The target is an HTH cro/C1-type domain-containing protein from Weeksella, or possibly one domain of it, with the sequence: MKESDKAKRLILFLEEVRLKKNMSRYRLSKLTGLPESTIKRTLDFMNEPLLSNFLKIADALEVKVSAEVLNEASNK

The starting binder is an antibody Fv: VH: EVQLVESGGGLVQPGGSLRLSCAASGFTFSKTFMHWVRQAPGKGLEWVGWINPEQGFADYADSVKGRFTISADTSKNTAYLQMNSLRAEDTAVYYCARDLETIDYWGQGTLVTVSS VL: DIQMTQSPSSLSASVGDRVTITCRASQDVNKYLAWYQQKPGKAPKLLIYSASKLQSGVPSRFSGSGSGTDFTLTISSLQPEDFATYYCQQDRYLPLTFGQGTKVEIK

Predicted structure:
């Protein structure tokens, strides 16, 4: 999977959460402090988003972001 | 005590310019949003635009976009409304208002009259 | 743009009456609805935000209800100082928009 495809999947997930919460881009702009245009460009994946913008949007949507080291095998 | 004091209103001819100021005190200015809302004589309330003072971005109602500019100086706890190409329909009392969770405090307003 | 329509445009009531003002949004605004009171020559004052939350310092006789498109401001027992014009305002989408106002007169 290309790196851009992984980023798009993460952004799609955030957009799905925003829609499920019935949250407007204006309300998200207030919670994140980001311009509404930045919210739109990020959630539409119009360009590669800054990681900081992704994290601000995730936080405002109450989405936990975490990372794990991949195991070679689960039994080790 | 929260205070918002507008100034800079007055009489101006059509096509003219005017700069309004909104001096804020009693709260953390950079952690709020600031709005401009106007009210024509005997009429209702009309949103003009807003600014995030910390980030410096602003947005506007279509009726004023391209003619008005909102700015803020966080070192002076002051928001500004630069009004250019003024028209008679811009005649109104102009309020600045603080937005924390919602617009929760308004200044007393300053009158702008656009007339020949 | 979201149109906010208030009803009635004016009313007269006696001290002690229950007063109800309605506000309808042309689109779903969720709970992002505020009510303001404005007296002649004065700036608006926030009464209710998020449809039903009472602003600090506002008397408990004021209450708000509704969500989506239909909202109500209620004054449970009207007082002489409640003579004013009342505005609803949606806070979900830019541009922020206000109702046309409801003037409350004391008989």
């Amino acid at each position: 999977m290309k790196e851009s495809d992984k980023a798009k999947r993460l952004i799609l997930f955030l957009e799905e959460v925003r829609l499920k919460k019935n949250m407007s881009r204006y309300r998200l702009s207030k919670l994140t402090g980001l311009p509404e245009s930045t919210i739109k460009r990020t959630l539409d994946f119009m360009n590669e988003p800054l990681l900081s913008n992704f994290l601000k949007i995730a936080d405002a949507l109450e989405v936990k972001v975490s990372a794990e080291v991949l195991n070679e095998a689960s039994n080790k | 005590e929260v205070q918002l004091v507008e100034s800079g209103g007055g009489l101006v001819q059509p096509g003219g310019s005017l700069r309004l100021s909104c001096a804020a005190s009693g709260f953390t200015f950079s952690k709020t949003f600031m709005h401009w809302v106007r009210q024509a004589p005997g009429k209702g309330l009309e949103w003009v635009g807003w600014i995030n003072p910390e980030q410096g971005f602003a947005d506007y109602a279509d009726s004023v976009k391209g003619r008005f500019t909102i700015s803020a100086d966080t070192s002076k706890n002051t928001a500004y409304l630069q009004m250019n190409s003024l028209r008679a329909e811009d005649t109104a009392v102009y309020y600045c208002a603080r937005d924390l969770e919602t617009i929760d405090y308004w200044g007393q307003g300053t009158l702008v009259t656009v007339s020949s | 743009d979201i149109q906010m329509t208030q009803s009635p445009s004016s009313l007269s009531a006696s001290v002690g009456d229950r007063v109800t003002i309605t506000c309808r949004a042309s689109q779903d605004v969720n709970k992002y609805l505020a009510w303001y009171q404005q007296k002649p020559g004065k700036a608006p004052k926030l009464l209710i935000y998020s449809a039903s939350k009472l602003q600090s310092g506002v008397p408990s006789r004021f209450s708000g209800s509704g969500s989506g498109t239909d909202f109500t401001l209620t004054i449970s027992s009207l007082q002489p100082e409640d003579f004013a014009t009342y505005y609803c305002q949606q806070d979900r989408y830019l541009p922020l928009t206000f109702g046309q106002g409801t003037k409350v007169e004391i008989k």

The prefixes H: and L: mark the antibody's heavy and light chains, each numbered sequentially, and unprefixed residues belong to the target. The site runs from Lys21 to Glu36. In the starting model, helical Tyr26, Arg27 and Lys30 meet aromatic and acidic antibody side chains, with a loop on either side: Asn22 to Ser24 by the light chain, and Gly33 to Pro35 by the heavy chain.

All structures and outcomes here are computed predictions, and none comes from an experiment. Each trial makes one substitution in the incumbent, the best design so far.

The first trial, H:Trp50Met, replaces a CDR-H2 ring that lies against Tyr26 and Lys30. Predicted affinity decreases. Methionine keeps no steady hold on the target, and H:Phe57 loses contact with Gly33. A thin, flexible chain probably cannot cover the surface that the broad indole does.

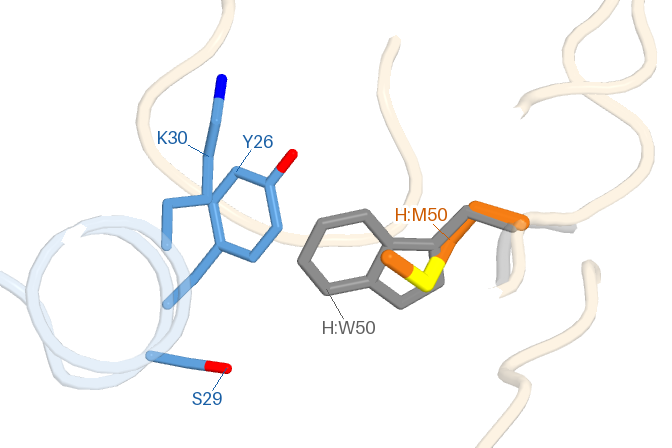
H:Trp50Met is shown near Tyr26, Ser29 and Lys30, with the old side chain gray, the new one orange and target residues blue. In every panel, a dashed line is a polar contact in that particular model; the text follows the consensus of the predictions, so the two can differ.

L:Tyr93Phe removes the hydroxyl from a CDR-L3 residue that rests on Ser24. The variant scores about level with the incumbent and is not kept. Phenylalanine makes the same contact, so the hydroxyl seems to contribute little.

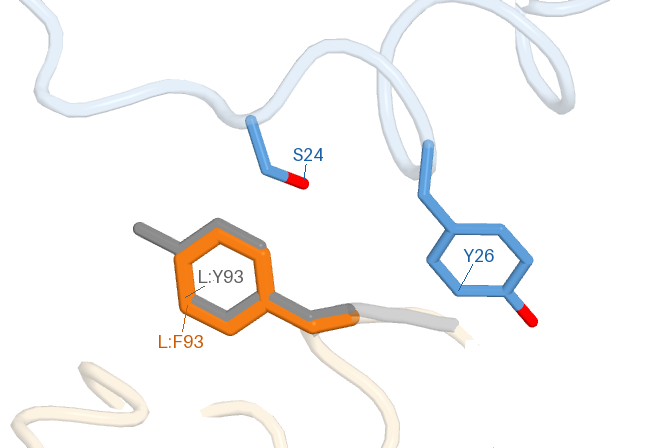
L:Tyr93Phe is shown with Ser24 and Tyr26.

Next door, L:Leu94Phe puts a ring in place of a leucine that packs against Tyr26. Predicted binding is weaker. The model cannot place this complex with confidence, so its contacts are unknown, though the ring may be too bulky for the space.

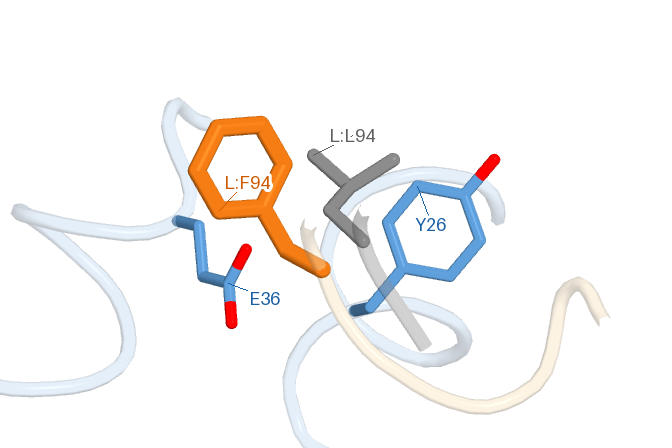
L:Leu94Phe is shown with Tyr26 and Glu36.

L:Leu94Trp exchanges the same Tyr26 neighbour for the largest aromatic side chain. This variant scores far below the incumbent. Its pose is also uncertain, but a greater penalty for a larger ring is consistent with crowding.

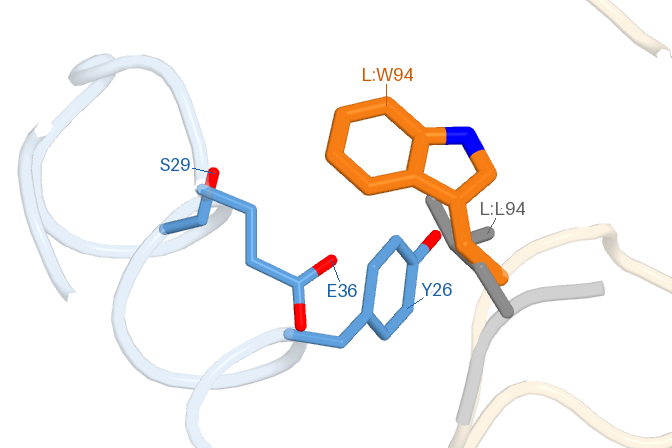
L:Leu94Trp is shown with Tyr26, Ser29 and Glu36.

In CDR-H1, H:Phe33Asp swaps a ring lying against Lys30 for a short acid. Predicted affinity decreases, and no reliable binding geometry emerges. Lysine has a long hydrocarbon stem as well as a charge, and H:Asp99 and L:Asp91 already pair with that charge. Covering the stem is probably worth more than adding another carboxylate.

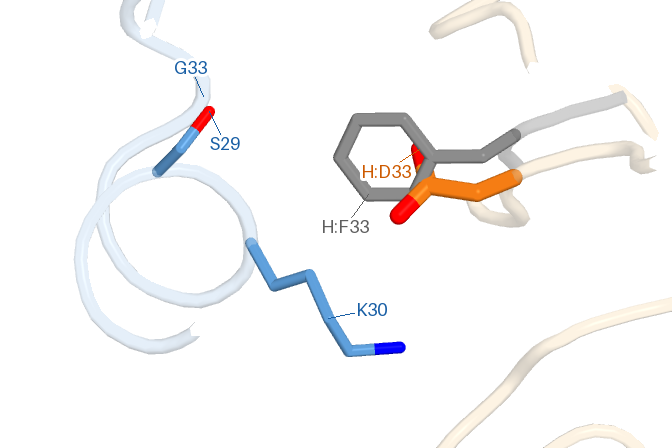
H:Phe33Asp is shown with Ser29, Lys30 and Gly33.

L:Arg92Tyr alters a CDR-L3 residue that hydrogen-bonds to the side chain and backbone of Asn22 and, through its own backbone, to Ser24. Predicted binding is stronger, and this design becomes the incumbent. Tyrosine preserves those bonds while adding packing against Asn22, Met23, Ser24 and Arg27. The extra surface is a likely source of the gain, and removing a positive charge near Arg27 may also help.

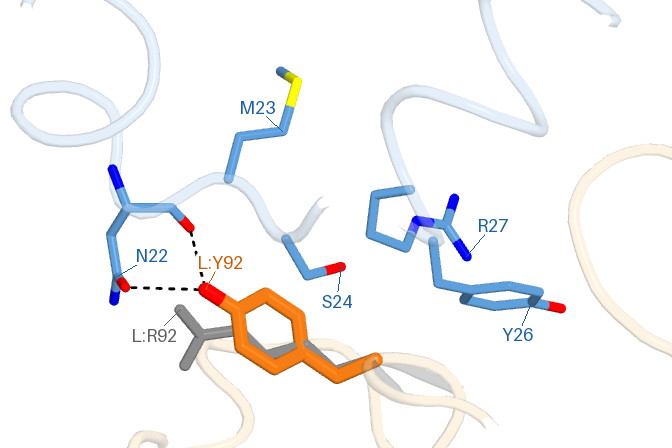
L:Arg92Tyr is shown with Asn22, Met23, Ser24, Tyr26 and Arg27.

H:Glu101Ile changes a CDR-H3 residue whose only contact is a hydrogen bond from its backbone to Lys30. The variant scores below the incumbent. That bond survives, although L:Tyr92 slips away from Met23. Local contacts do not explain the decline, but the glutamate may offer longer-range attraction to this basic site.

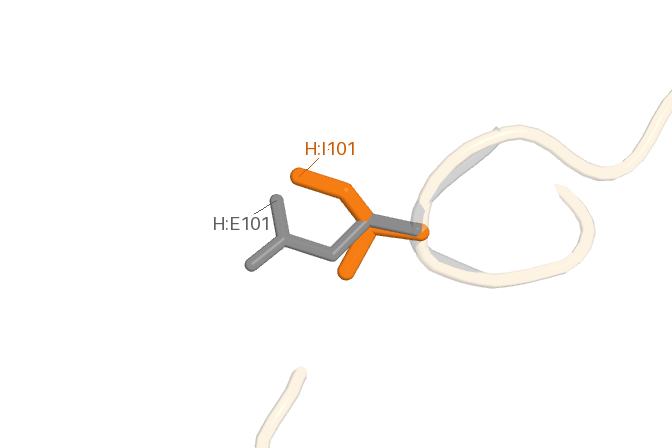
H:Glu101Ile is shown with no target residue close enough to be drawn.

H:Lys31Glu reverses the charge of a CDR-H1 residue that has no persistent contact with the target. Predicted affinity is essentially unchanged, and the incumbent stays. The glutamate is equally out of reach. Elsewhere, L:Asp91 gains packing against Tyr26 and L:Tyr92 loses it against Arg27. Adding negative charge at this distance appears to accomplish little.

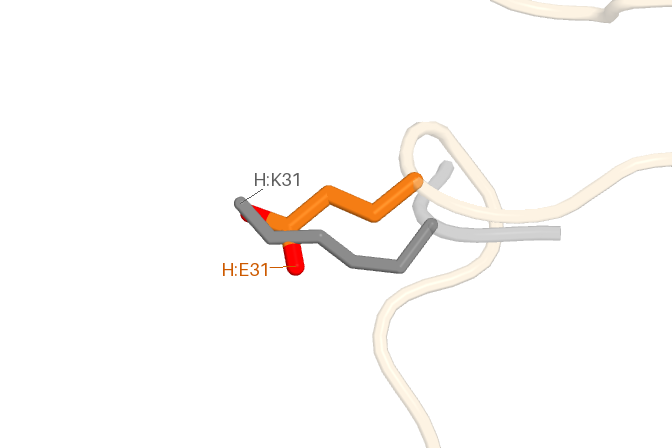
H:Lys31Glu is shown without any target residue near enough to appear.

In CDR-H2, H:Asn52His replaces an amide that hydrogen-bonds to the backbone of Gly33. Predicted affinity increases, and the histidine joins L:Tyr92 in the incumbent. Its ring now lies against Gly33 in place of the bond. Glycine leaves its backbone exposed, which plausibly suits a flat ring. The light chain adjusts too: L:Asn30 bonds to the backbone of Lys21, L:Asp91 packs against Tyr26, and L:Tyr92 leaves Arg27. The benefit may therefore be partly indirect.

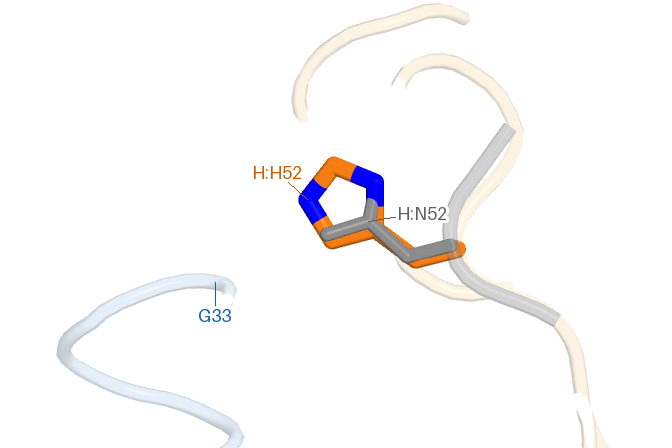
H:Asn52His is shown with Gly33.

H:Phe33Tyr adds a hydroxyl to the ring that covers Lys30. The design scores about the same as the incumbent and is set aside. Tyrosine keeps the packing and adds hydrogen bonds to the backbones of Ser29 and Lys30. These may only repay the cost of stripping water from the polar groups, leaving the ring as the useful feature.

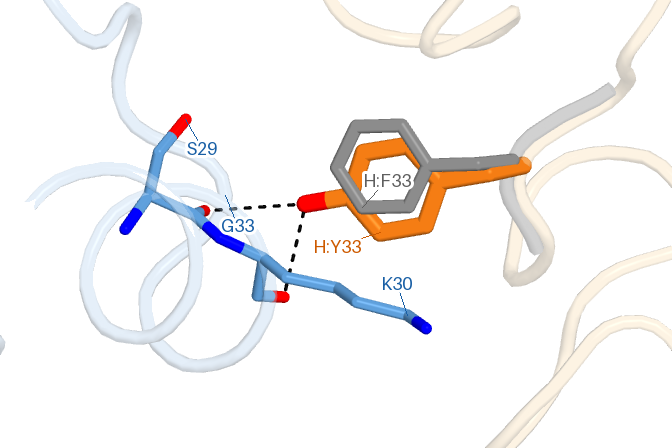
H:Phe33Tyr is shown with Ser29, Lys30 and Gly33.

H:Gln55Asn shortens a CDR-H2 side chain that only grazes Gly33. Predicted binding is much weaker. Asparagine forms a hydrogen bond to the Gly33 backbone, and L:Tyr92 regains Arg27. However, H:Phe57 loses both Gly33 and Leu34, and L:Asn30 loses its bond to Lys21. The shorter amide may gain its bond by pulling the loop out of a better arrangement.

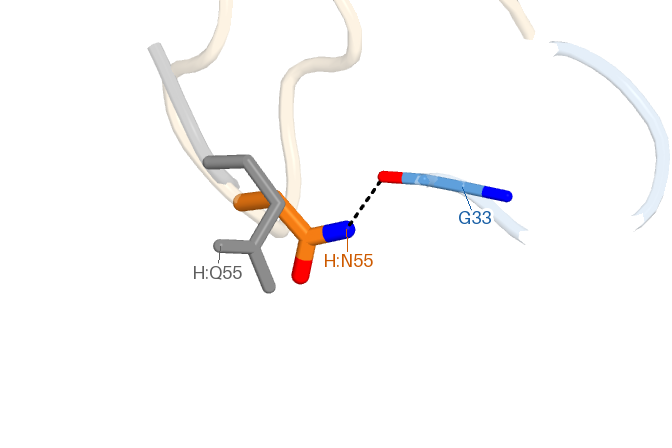
H:Gln55Asn is shown with Gly33.

L:Leu94Arg puts a long, positive side chain where leucine touches Tyr26. Predicted affinity decreases. Arginine forms a salt bridge with Glu36, but the Tyr26 contact disappears, as does that between H:His52 and Gly33. The ion pair apparently cannot make up for the lost packing. Like the two rings tried here, arginine is larger than leucine and may fit poorly.

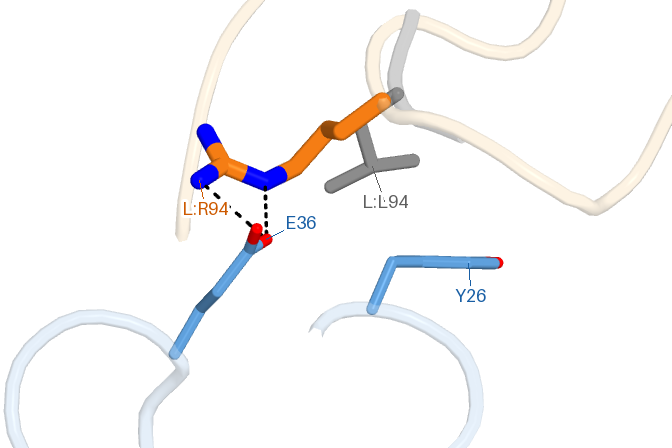
L:Leu94Arg is shown with Tyr26 and Glu36.

L:Tyr93Val trims a ring that, in the current incumbent, merely brushes Tyr26. The variant scores above the incumbent and takes its place. Valine makes only glancing contact with Ser24 and Tyr26, so the contacts offer no clear explanation. A small, beta-branched residue might steady the loop between L:Tyr92 and L:Leu94.

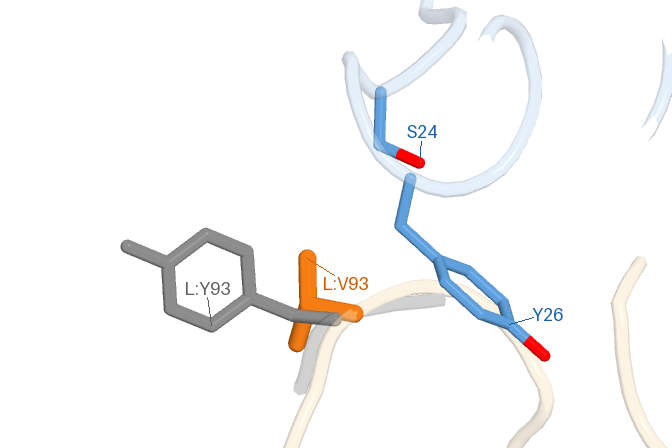
L:Tyr93Val is shown with Ser24 and Tyr26.

H:Gln55Glu turns the amide at the edge of Gly33 into an acid of the same length. Predicted binding holds roughly steady, so glutamine remains. Glutamate touches Gly33 just as lightly. Together with the asparagine result, this suggests that length matters more than charge here.

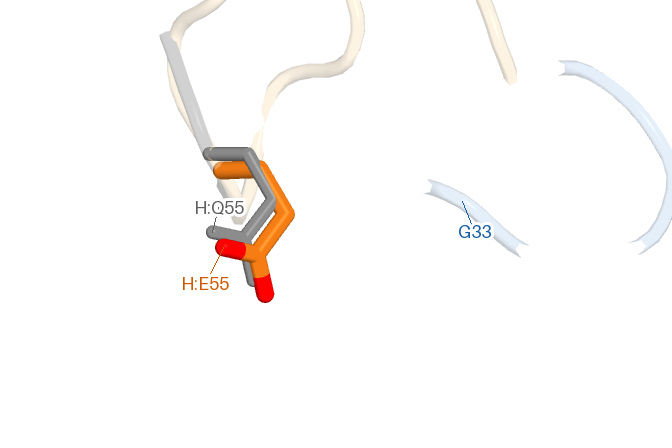
H:Gln55Glu is shown with Gly33.

H:Trp50Asp replaces the indole against Tyr26 and Lys30 with a small carboxylate. Predicted affinity decreases sharply. Aspartate hardly reaches Tyr26, and L:Asp91 loses both its hydrogen bond and its packing with that residue. The close approach of like charges between H:Asp59 and Glu36 also disappears, without rescuing the design. As with methionine, the likely problem is loss of a broad supporting surface, here perhaps worsened by a charge in its place.

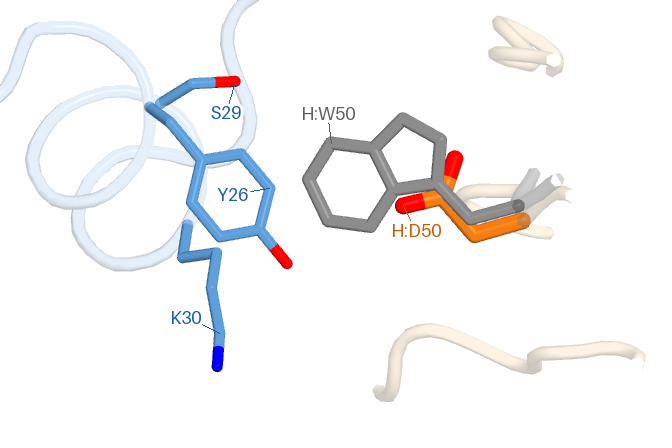
H:Trp50Asp is shown with Tyr26, Ser29 and Lys30.

L:Val93Phe restores a ring where valine lightly touches Ser24 and Tyr26. Predicted binding is weaker, even though phenylalanine packs against Ser24. This agrees with the earlier trials at this position: the two aromatic residues behave alike, and valine outscores each, possibly through its effect on the loop.

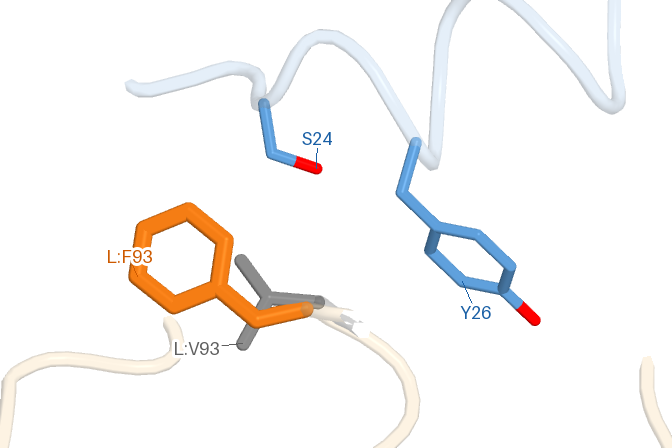
L:Val93Phe is shown with Ser24 and Tyr26.

The best design overall carries L:Arg92Tyr, H:Asn52His and L:Tyr93Val. It scores far above the starting antibody, and its interface is predicted with confidence. Its sequence is: VH: EVQLVESGGGLVQPGGSLRLSCAASGFTFSKTFMHWVRQAPGKGLEWVGWIHPEQGFADYADSVKGRFTISADTSKNTAYLQMNSLRAEDTAVYYCARDLETIDYWGQGTLVTVSS VL: DIQMTQSPSSLSASVGDRVTITCRASQDVNKYLAWYQQKPGKAPKLLIYSASKLQSGVPSRFSGSGSGTDFTLTISSLQPEDFATYYCQQDYVLPLTFGQGTKVEIK

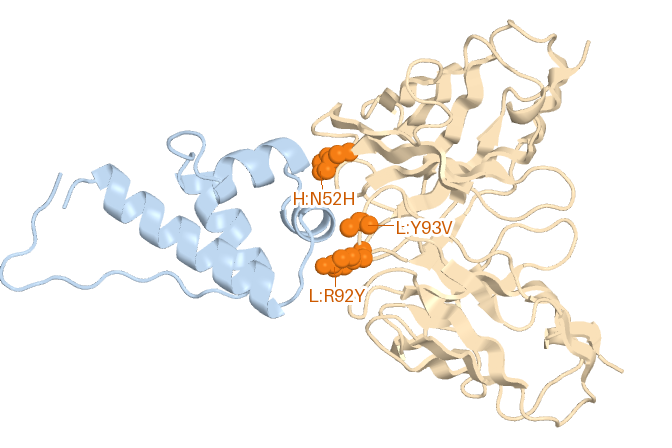
The whole final complex is shown with the target pale blue, the binder pale orange and the side chains that differ from the start as orange spheres.

Against this target, the predictions favor a binder that encloses Tyr26 and Lys30 with well-fitted nonpolar surface. That means tryptophan at H:50, an aromatic ring at H:33 and a compact leucine at L:94. In the final model, L:Leu96 and L:Tyr32 add packing against Tyr26 and Arg27, respectively, while L:Asp91 pairs with Arg27 and Lys30 and H:Asp99 with Lys30. These four positions were not varied, so their importance is inferred from contacts alone.

On the flanking loops, the predictions favor flat rings. Tyrosine at L:92 combines packing with hydrogen bonds along Asn22 to Ser24, with L:Asp28 and L:Asn30 also bonding to Asn22. Histidine at H:52 lies on Gly33, beside H:Phe57, which covers Gly33 to Pro35. Among the supporting positions, valine is preferred at L:93, glutamine or glutamate at H:55, and glutamate over isoleucine at H:101.

The predictions disfavor replacing the central rings with acids, enlarging L:94 and shortening H:55. They also warn against giving up existing packing for a new hydrogen bond or salt bridge, a trade that lowers predicted affinity at both H:55 and L:94.